# A minibinder against an Apea-like HEPN domain-containing protein

A lone histidine stood at one end of the site, beside a stretch of nonpolar side chains that ran toward a cluster of arginines. This largely helical surface belonged to an Apea-like HEPN domain-containing protein from Hyphomicrobiales, the target of an 88-residue minibinder. All structures and binding outcomes described here came from computation, not experiment.

Target sequence: MSIDLTAANSLPPLSYKLFKIFARFEFALKMAGYAVMSKGKVEVAWDRFANSAPLGRSFFDHVRQLNICPTLLDAPPKADCIDNGQYGFQQHASPPESVQELFGAVRRVRNNLFHGGKYFDTDQRRDRLFVREAIAILLLAAEQHPEVNFFFEGRA

Starting binder: MVSDKSLSSLTFAIRAAFILLEIDDDDDDDDDDDDFIGEMVIRVRKVFAEALSSSDDDVDDDDREILRSQERELRRFIRRLERRKRRQ

Predicted complex (target, then binder):
């Protein structure tokens, strides 16, 4: 076998922790009712979750005030796109200005690691900060939301 | 129950500090820890000071006991950070 796995093995620190947390979190969201059927598939209703009473604008303001995620807020991850038939990334990503946009940025961190290939290879320090900040946001959100926390911790 | 804006912000700040410290402990390669943690400690202390200096008459005895417990945990957290800075 001659396939070179160097790039595949080169993930930022804590990437596996983020993947495990995301997997458990999405299960908890579905169990807590933040799910919809779309074309025969169950999809997580992230915007309903983000705007839920335990979270919402108050959560966003606390996160900003405490400087929990400066990289996500000042230099957010770019979304992938197809432009003229070519896979790539947008040139700019607007800073999140709402709780739903914050969770959009958090999801983009996971998606870029899992699906994005080369994105995290170009700025290892920034990718490392994205991972740390995404983990922090998800864990804080789980602590603030009693029903999601119940399922996240595995008591169901 | 603890629903005052100042108390809620303090609880959030303390939980955030412990989560960030746990994440930092899990990350072995970290030469930027001091600046990030230091800024977060300053912000947490500011929120904590604002909560304790509030003249809000809504704080009852149960809420005041929660604040004192959280103040003790914050002091332990700050001492841990200061020890880590000296060892680096």
């Amino acid at each position: 076998m001659s396939i070179d796995l160097t790039a595949a093995n080169s993930l930022p620190p804590l990437s596996y922790k983020l993947f495990k947390i995301f997997a458990r979190f999405e299960f908890a969201l579905k169990m807590a009712g933040y799910a919809v059927m779309s074309k025969g598939k169950v999809e997580v209703a992230w915007d309903r979750f983000a705007n839920s009473a335990p979270l919402g604008r108050s959560f966003f303001d606390h996160v900003r005030q405490l400087n929990i995620c400066p990289t996500l807020l000042d230099a957010p991850p770019k979304a992938d796109c197809i432009d003229n038939g070519q896979y790539g990334f947008q040139q700019h990503a607007s800073p999140p200005e709402s709780v739903q946009e914050l969770f959009g940025a958090v999801r983009r961190v996971r998606n870029n690691l899992f699906h994005g290939g080369k994105y995290f290879d170009t700025d290892q320090r920034r990718d490392r900060l994205f991972v740390r900040e995404a983990i922090a946001i998800l864990l804080l959100a789980a602590e603030q939301h009693p029903e999601v926390n119940f399922f996240f911790e595995g008591r169901a | 129950m603890v629903s005052d804006k100042s108390l809620s912000s303090l609880t959030f700040a303390i939980r955030a500090a412990f989560i960030l410290l746990e994440i930092d402990d899990d990350d072995d390669d970290d030469d930027d820890d001091d600046d990030f943690i230091g800024e977060m400690v300053i912000r947490v202390r500011k929120v904590f000071a604002e909560a304790l200096s509030s003249s809000d008459d809504d704080v009852d005895d149960d809420d005041r006991e929660i604040l004192r417990s959280q103040e003790r945990e914050l002091r332990r957290f700050i001492r841990r950070l200061e020890r880590r800075k000296r060892r680096q």

The binder's first helix lay along the nonpolar stretch, an aspartate-rich loop faced the arginines, and the second helix returned toward the target's Gln65, Leu66 and Asn67. Each design was made from, and compared with, the best one so far, called the reference.

## Helix 1 and the nonpolar face

The mutations p.Phe12Trp/p.Ala16Met likely made a poorer binder than the starting design. The binder's Phe12 had nestled among target Phe59, His62, Val63, Leu66, Leu140 and Gln144, while Ala16 rested on Leu140. The variant could not be placed reliably on the target. Two larger side chains may have crowded this face, but neither could be singled out.

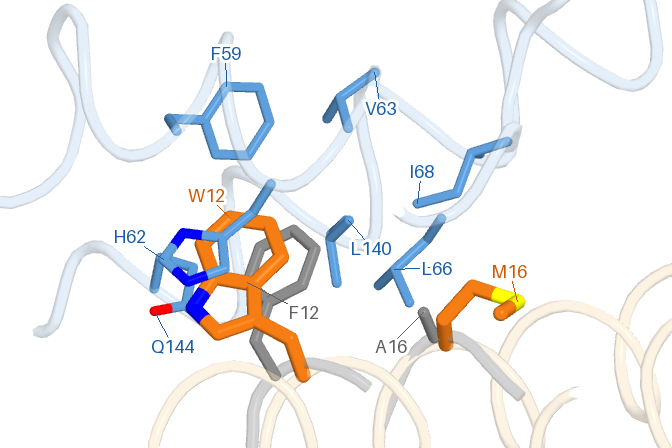
The p.Phe12Trp/p.Ala16Met site, with old side chains in gray, new ones in orange, and target residues including Phe59, His62 and Leu140 in blue. Each close-up shows one of several predicted models, with close polar atoms joined by dashes; the text counts only contacts that most of the models share.

The p.Phe12Trp/p.Ala13Tyr variant showed reduced predicted binding. The binder's Ala13 had lain against target Leu66, and the new complex was too uncertain to interpret. Tryptophan was common to both designs, suggesting a pocket too small for it, although each also enlarged a neighboring alanine.

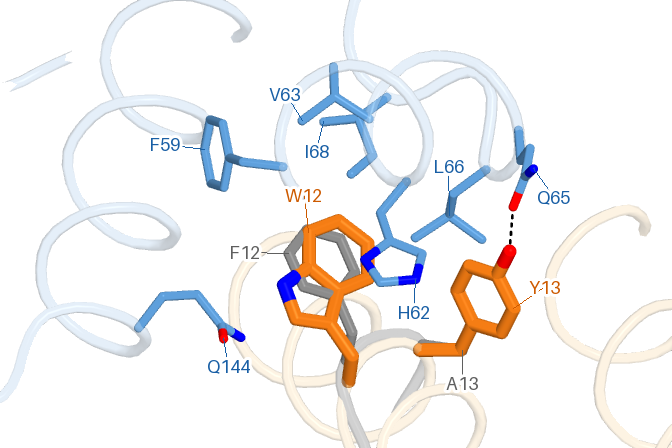
The p.Phe12Trp/p.Ala13Tyr site with target His62, Val63 and Leu66.

The mutation p.Ile19Val was likely a wash. Valine, one carbon shorter, still met target Ala136, Leu139 and Leu140, so either branched side chain appeared able to cover this patch. The starting design remained the reference.

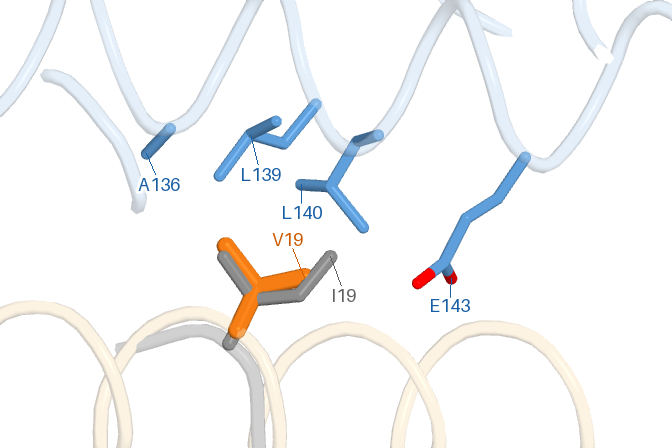
The p.Ile19Val site with target Ala136, Leu139 and Leu140.

## The two ends of the site

Under p.Lys5Thr/p.Ser9Leu, predicted affinity rose sharply, and this design became the reference. Binder position 5 made no stable contact in either form. Ser9 had hydrogen-bonded to target His62, whereas leucine lay across His62, Gln65 and Leu66. Elsewhere, the binder's Met40 reached Leu66 and its Asp29 lost a salt bridge to Arg128. Extending the nonpolar contact probably outweighed an exposed hydrogen bond, though leucine was not tested alone.

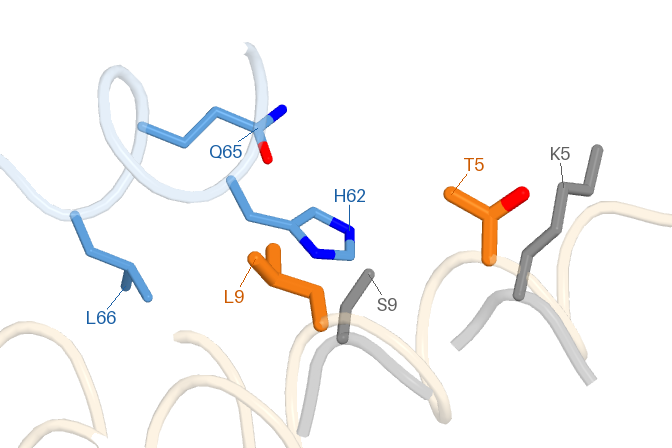
The p.Lys5Thr/p.Ser9Leu site with target His62, Gln65 and Leu66.

With p.Asp24Ala/p.Asp33Ala, modelled binding improved, and both mutations were carried forward. The binder's Asp24 gave up a salt bridge to target Arg132, while position 33, which had no lasting contact in the reference, now grazed that arginine. Binder Asp32 gained salt bridges to Arg125 and Arg128 as Asp27 and Asp29 lost their links to Arg128. Thinning the crowded negative charge may have let the loop settle differently, and alanine also suits these helical positions better than aspartate.

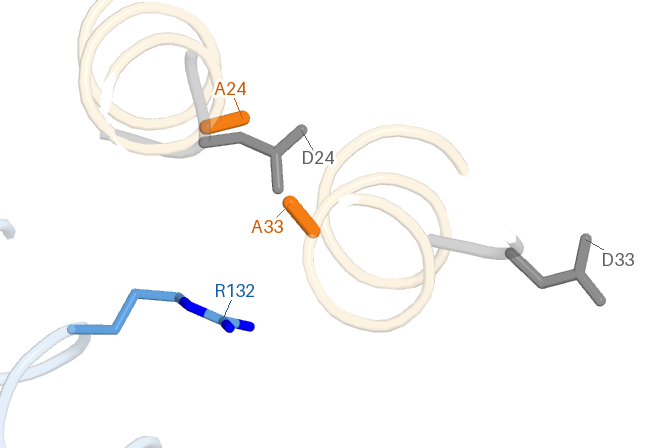
The p.Asp24Ala/p.Asp33Ala site with target Arg132, the old binder superposed on the new pose.

The pair p.Leu9Arg/p.Ala13Leu likely gave a far poorer binder than the reference. Arginine held none of Leu9's contacts with target His62, Gln65 and Leu66. Leu13 still touched Leu66, but the binder's Arg43 no longer rested there, and its Ser8 lost a hydrogen bond to His62. Lost packing at position 9, added bulk at 13, or both could have been responsible.

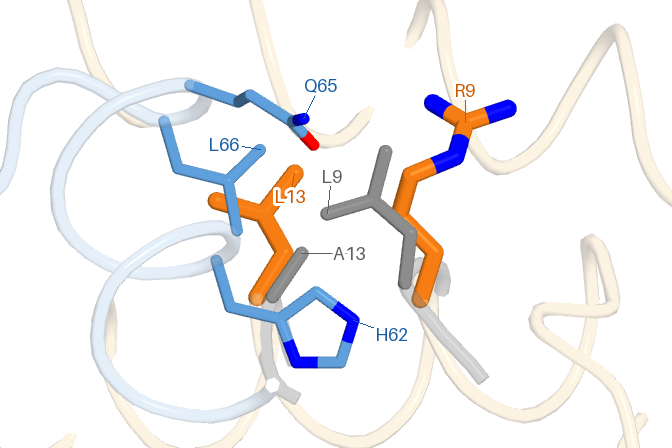
The p.Leu9Arg/p.Ala13Leu site with target His62, Gln65 and Leu66.

The p.Leu9Pro/p.Phe36Leu variant showed greatly reduced binding in the model. Pro9 only brushed target His62, and Leu36, in helix 2, did not keep phenylalanine's contacts with target Leu129 and Arg132. Proline lacks the amide hydrogen needed for helical bonding, so a disturbed helix 1 was a plausible cause, although the two mutations were not separated.

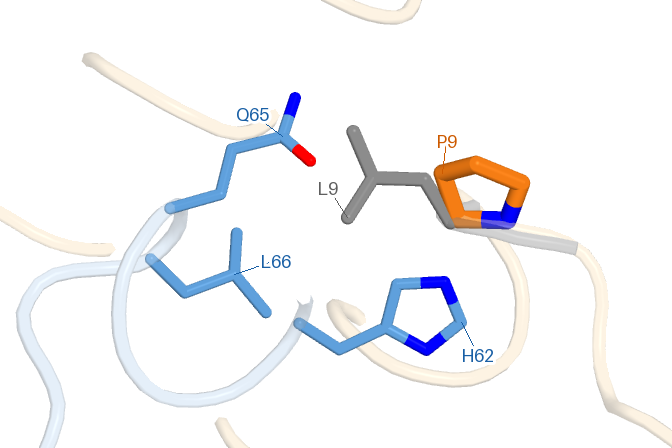
The p.Leu9Pro site with target His62, Gln65 and Leu66.

## The acidic loop and its surroundings

The pair p.Asp4Gln/p.Asp27Gln likely made little difference and was not kept. Binder position 4 stayed clear of the target, and Gln27 leaned on target Leu14 as aspartate had. That contact needed no charge, which may explain the tolerance.

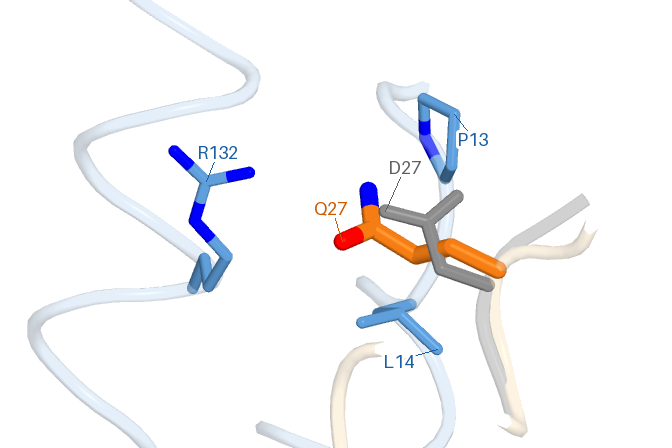
The p.Asp27Gln site with target Pro13, Leu14 and Arg132.

Under p.Ile19Val/p.Asp32Glu, computed affinity held steady. Valine again covered target Ala136, Leu139 and Leu140. The longer glutamate preserved the salt bridges to target Arg125 and Arg128 and also lay along Arg125. These flexible arginines apparently accommodated either acid.

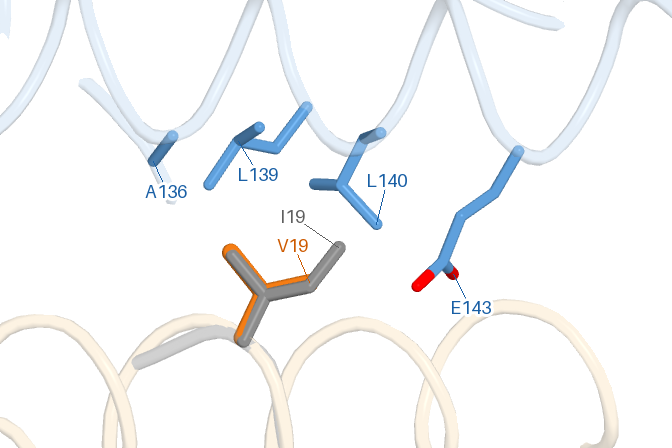
The p.Ile19Val site with target Ala136, Leu139, Leu140 and Glu143.

With p.Asp32His, predicted binding was again about the same, and the reference stood. A hydrogen bond to target Arg125 replaced the salt bridges to Arg125 and Arg128. Exposed ion pairs compete with water and often contribute little, so a polar partner may have been sufficient here.

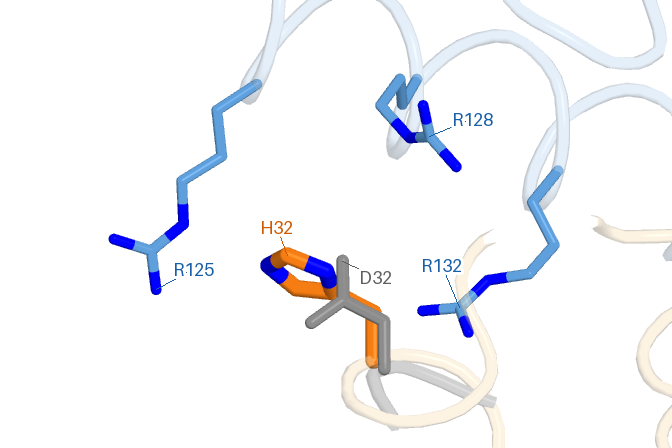
The p.Asp32His site with target Arg125, Arg128 and Arg132.

## Around target Leu66 and along helix 2

The mutations p.Asp4Leu/p.Ala13Val likely produced a much poorer binder. Position 4 remained away from the target, and Val13 touched target Leu66 as alanine had. The binder's Met40 gained contact with Leu66 and Ile68, but Ser8 lost His62, Leu9 lost Gln65 and Phe36 lost Arg132. Valine, bulkier and less suited to a helix, may have shifted the binder. Every enlargement of Ala13 had accompanied a predicted loss, though always with a second mutation.

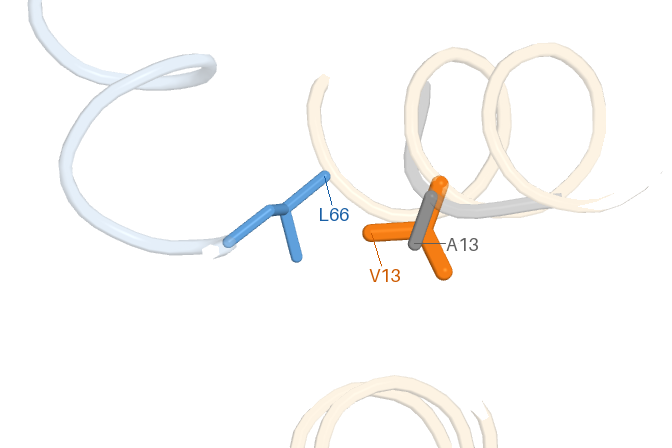
The p.Ala13Val site with target Leu66.

The p.Leu9Lys/p.Phe36Met variant showed essentially unchanged predicted binding and was set aside. Lys9 lost target Leu66 but lay along His62 and Gln65, hydrogen-bonding to the latter. Met36 kept only a faint contact with target Leu129, and the binder's Met40 reached Leu66. Lysine's aliphatic stem may have partly stood in for leucine, or the two mutations may have offset each other. Either way, a positive charge at position 9 was not in itself prohibitive.

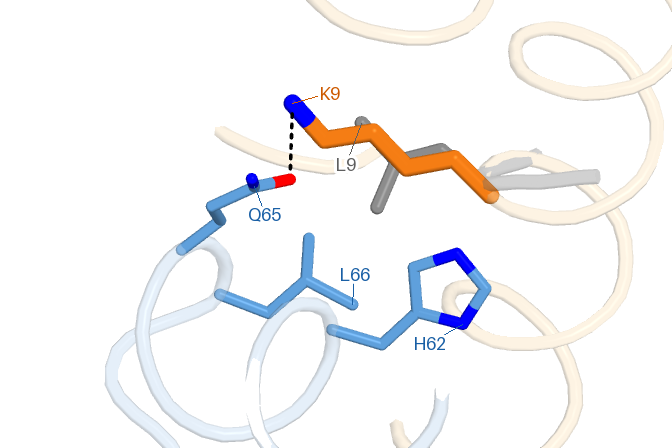
The p.Leu9Lys site with target His62, Gln65 and Leu66.

The single mutation p.Phe36Ala was likely an improvement, and it entered the reference. Alanine gave up the ring's contacts with target Leu129 and Arg132, and binder Ser8 lost its hydrogen bond to His62. In exchange, the binder's Phe12 and Ala16 reached target Ile68, and its Asp32 rested on Leu129. Removing the ring perhaps allowed the binder to seat more closely. This also suggested that proline, more than the loss of Phe36, lay behind the earlier p.Leu9Pro/p.Phe36Leu result.

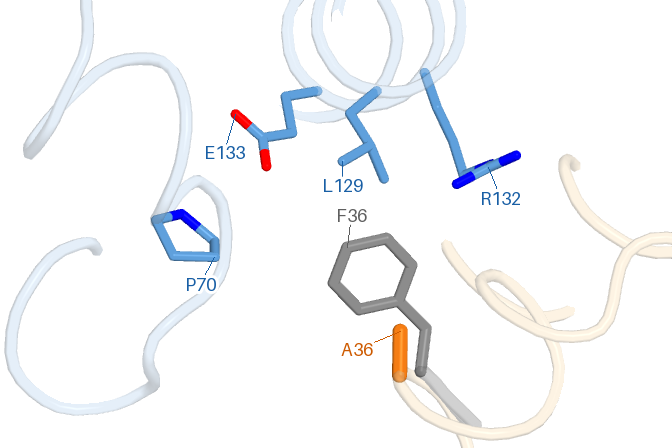
The p.Phe36Ala site with target Pro70, Leu129, Arg132 and Glu133.

## The target-facing side of helix 1

Under p.Ile23Leu, modelled affinity stayed level. Isoleucine had packed against target Arg132, Ile135 and Ala136, whereas leucine left Ala136 and added Leu14 and Lys17. The isomers seemed to cover comparable nonpolar surface, including the stems of the charged residues.

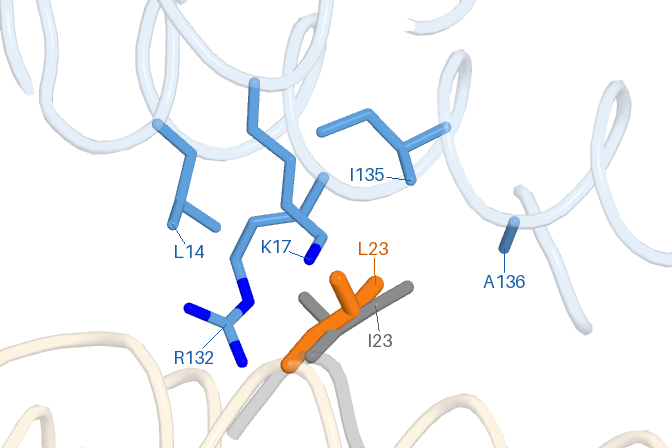
The p.Ile23Leu site with target Leu14, Lys17, Arg132, Ile135 and Ala136.

With p.Val2Thr/p.Ile23Leu, computed binding likewise held steady, so the reference kept Ile23. Binder position 2 had no stable contact before or after. Leu23 met target Lys17 and Ile135 and made a backbone hydrogen bond to Arg132. Ile135 was the packing partner shared by every version of this position.

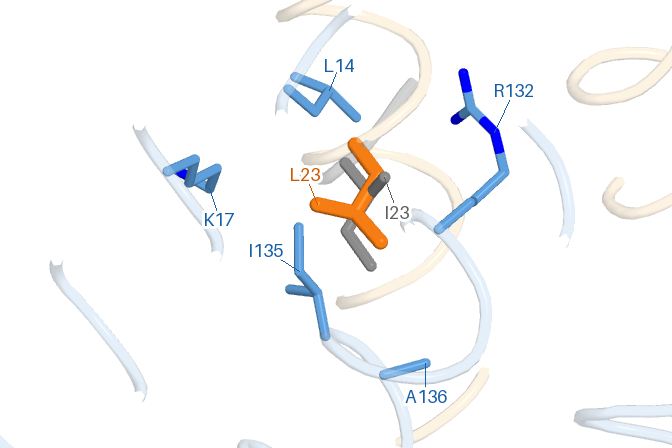
The p.Ile23Leu site in the double mutant, with target Lys17, Arg132 and Ile135.

The pair p.Phe12Ala/p.Arg43Tyr likely yielded a far poorer binder than the reference. Ala12 only skimmed the pocket that phenylalanine had filled, losing target Phe59, Val63 and Ile68 entirely, and the binder's Ala16 lost Leu140. Tyr43 still lay on target Leu66 but lacked arginine's hydrogen bonds to the backbone of Gln65 and Leu66. The emptied pocket probably mattered greatly, although those lost bonds may also have contributed.

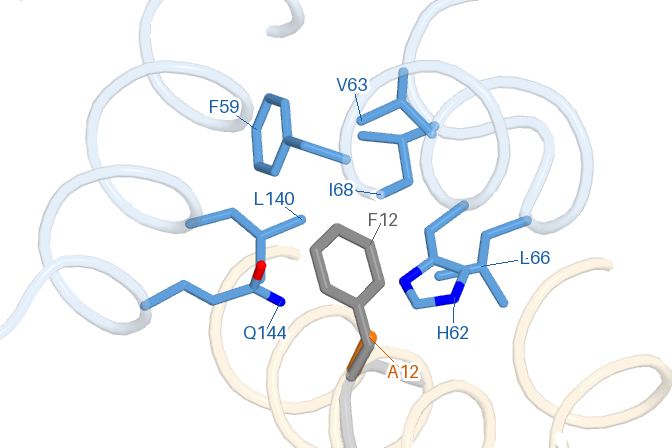
The p.Phe12Ala site with target Phe59, His62, Val63, Leu66, Ile68 and Leu140.

The p.Arg15Ser variant showed reduced predicted binding. The salt bridge to target Glu143 became a hydrogen bond, and the binder's Asp27 lost its bridge to Arg132. Because this mutation stood alone, it suggested that a long, positive side chain suited Glu143 better than a short, neutral one.

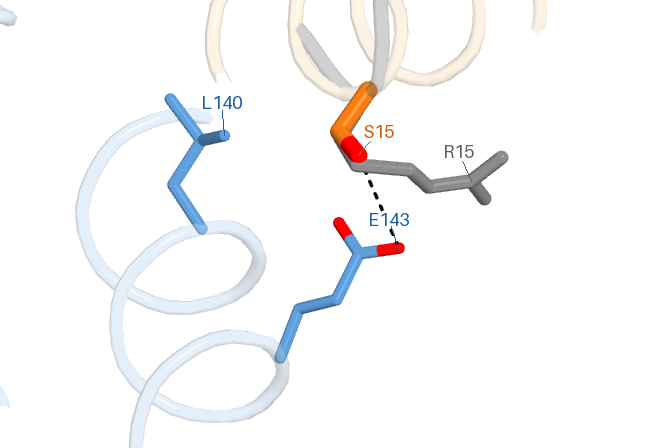
The p.Arg15Ser site with target Leu140 and Glu143.

The pair p.Phe12Asp/p.Ala16Tyr was likely a major setback. Asp12 retained only target His62, to which it hydrogen-bonded, while Tyr16 kept Ile68 and traded Leu140 for Ala136. A new salt bridge from binder Glu22 to target Lys17 did not compensate. A carboxylate is a poor match for a largely nonpolar pocket, and tyrosine may have added crowding.

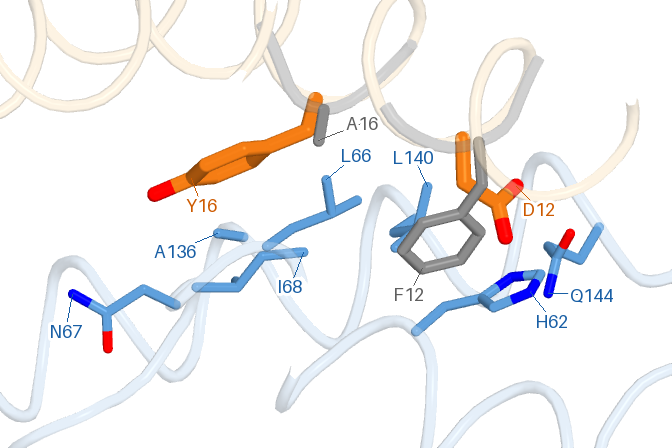
The p.Phe12Asp/p.Ala16Tyr site with target His62, Ile68, Ala136 and Leu140.

## The interface as a whole

The best design carried p.Lys5Thr/p.Ser9Leu/p.Asp24Ala/p.Asp33Ala/p.Phe36Ala. It was predicted to bind far better than the start, with a confidently modelled interface.

Final binder: MVSDTSLSLLTFAIRAAFILLEIADDDDDDDDADDAIGEMVIRVRKVFAEALSSSDDDVDDDDREILRSQERELRRFIRRLERRKRRQ

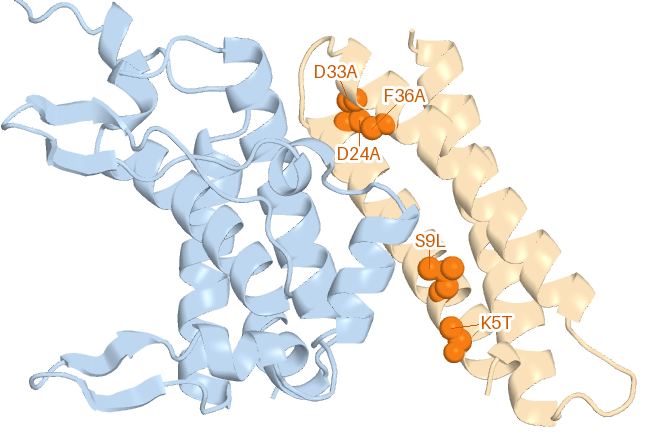
The final complex, with the target in pale blue, the binder in pale orange, and side chains that differ from the start as orange spheres.

The predictions favored a nonpolar stripe along binder helix 1, centered on Phe12 in the pocket around target Phe59, Val63 and Leu140. Leucine suited position 9 over His62 and Leu66, with lysine tolerated in one pairing. Alanine suited positions 13 and 16, isoleucine or valine position 19, and isoleucine or leucine position 23. At the rim, they favored Arg15 opposite target Glu143, and the best design retained Arg43 against the backbone of Gln65 and Leu66, though its contribution was never isolated.

Near the target's arginines, the predictions favored alanine at binder position 36 and at 24 and 33 together, and the charge at 27 or 32 was individually dispensable. The changes to avoid, judged from paired mutations, were tryptophan, alanine or aspartate at position 12, larger residues at 13 or 16, and proline or possibly arginine at 9.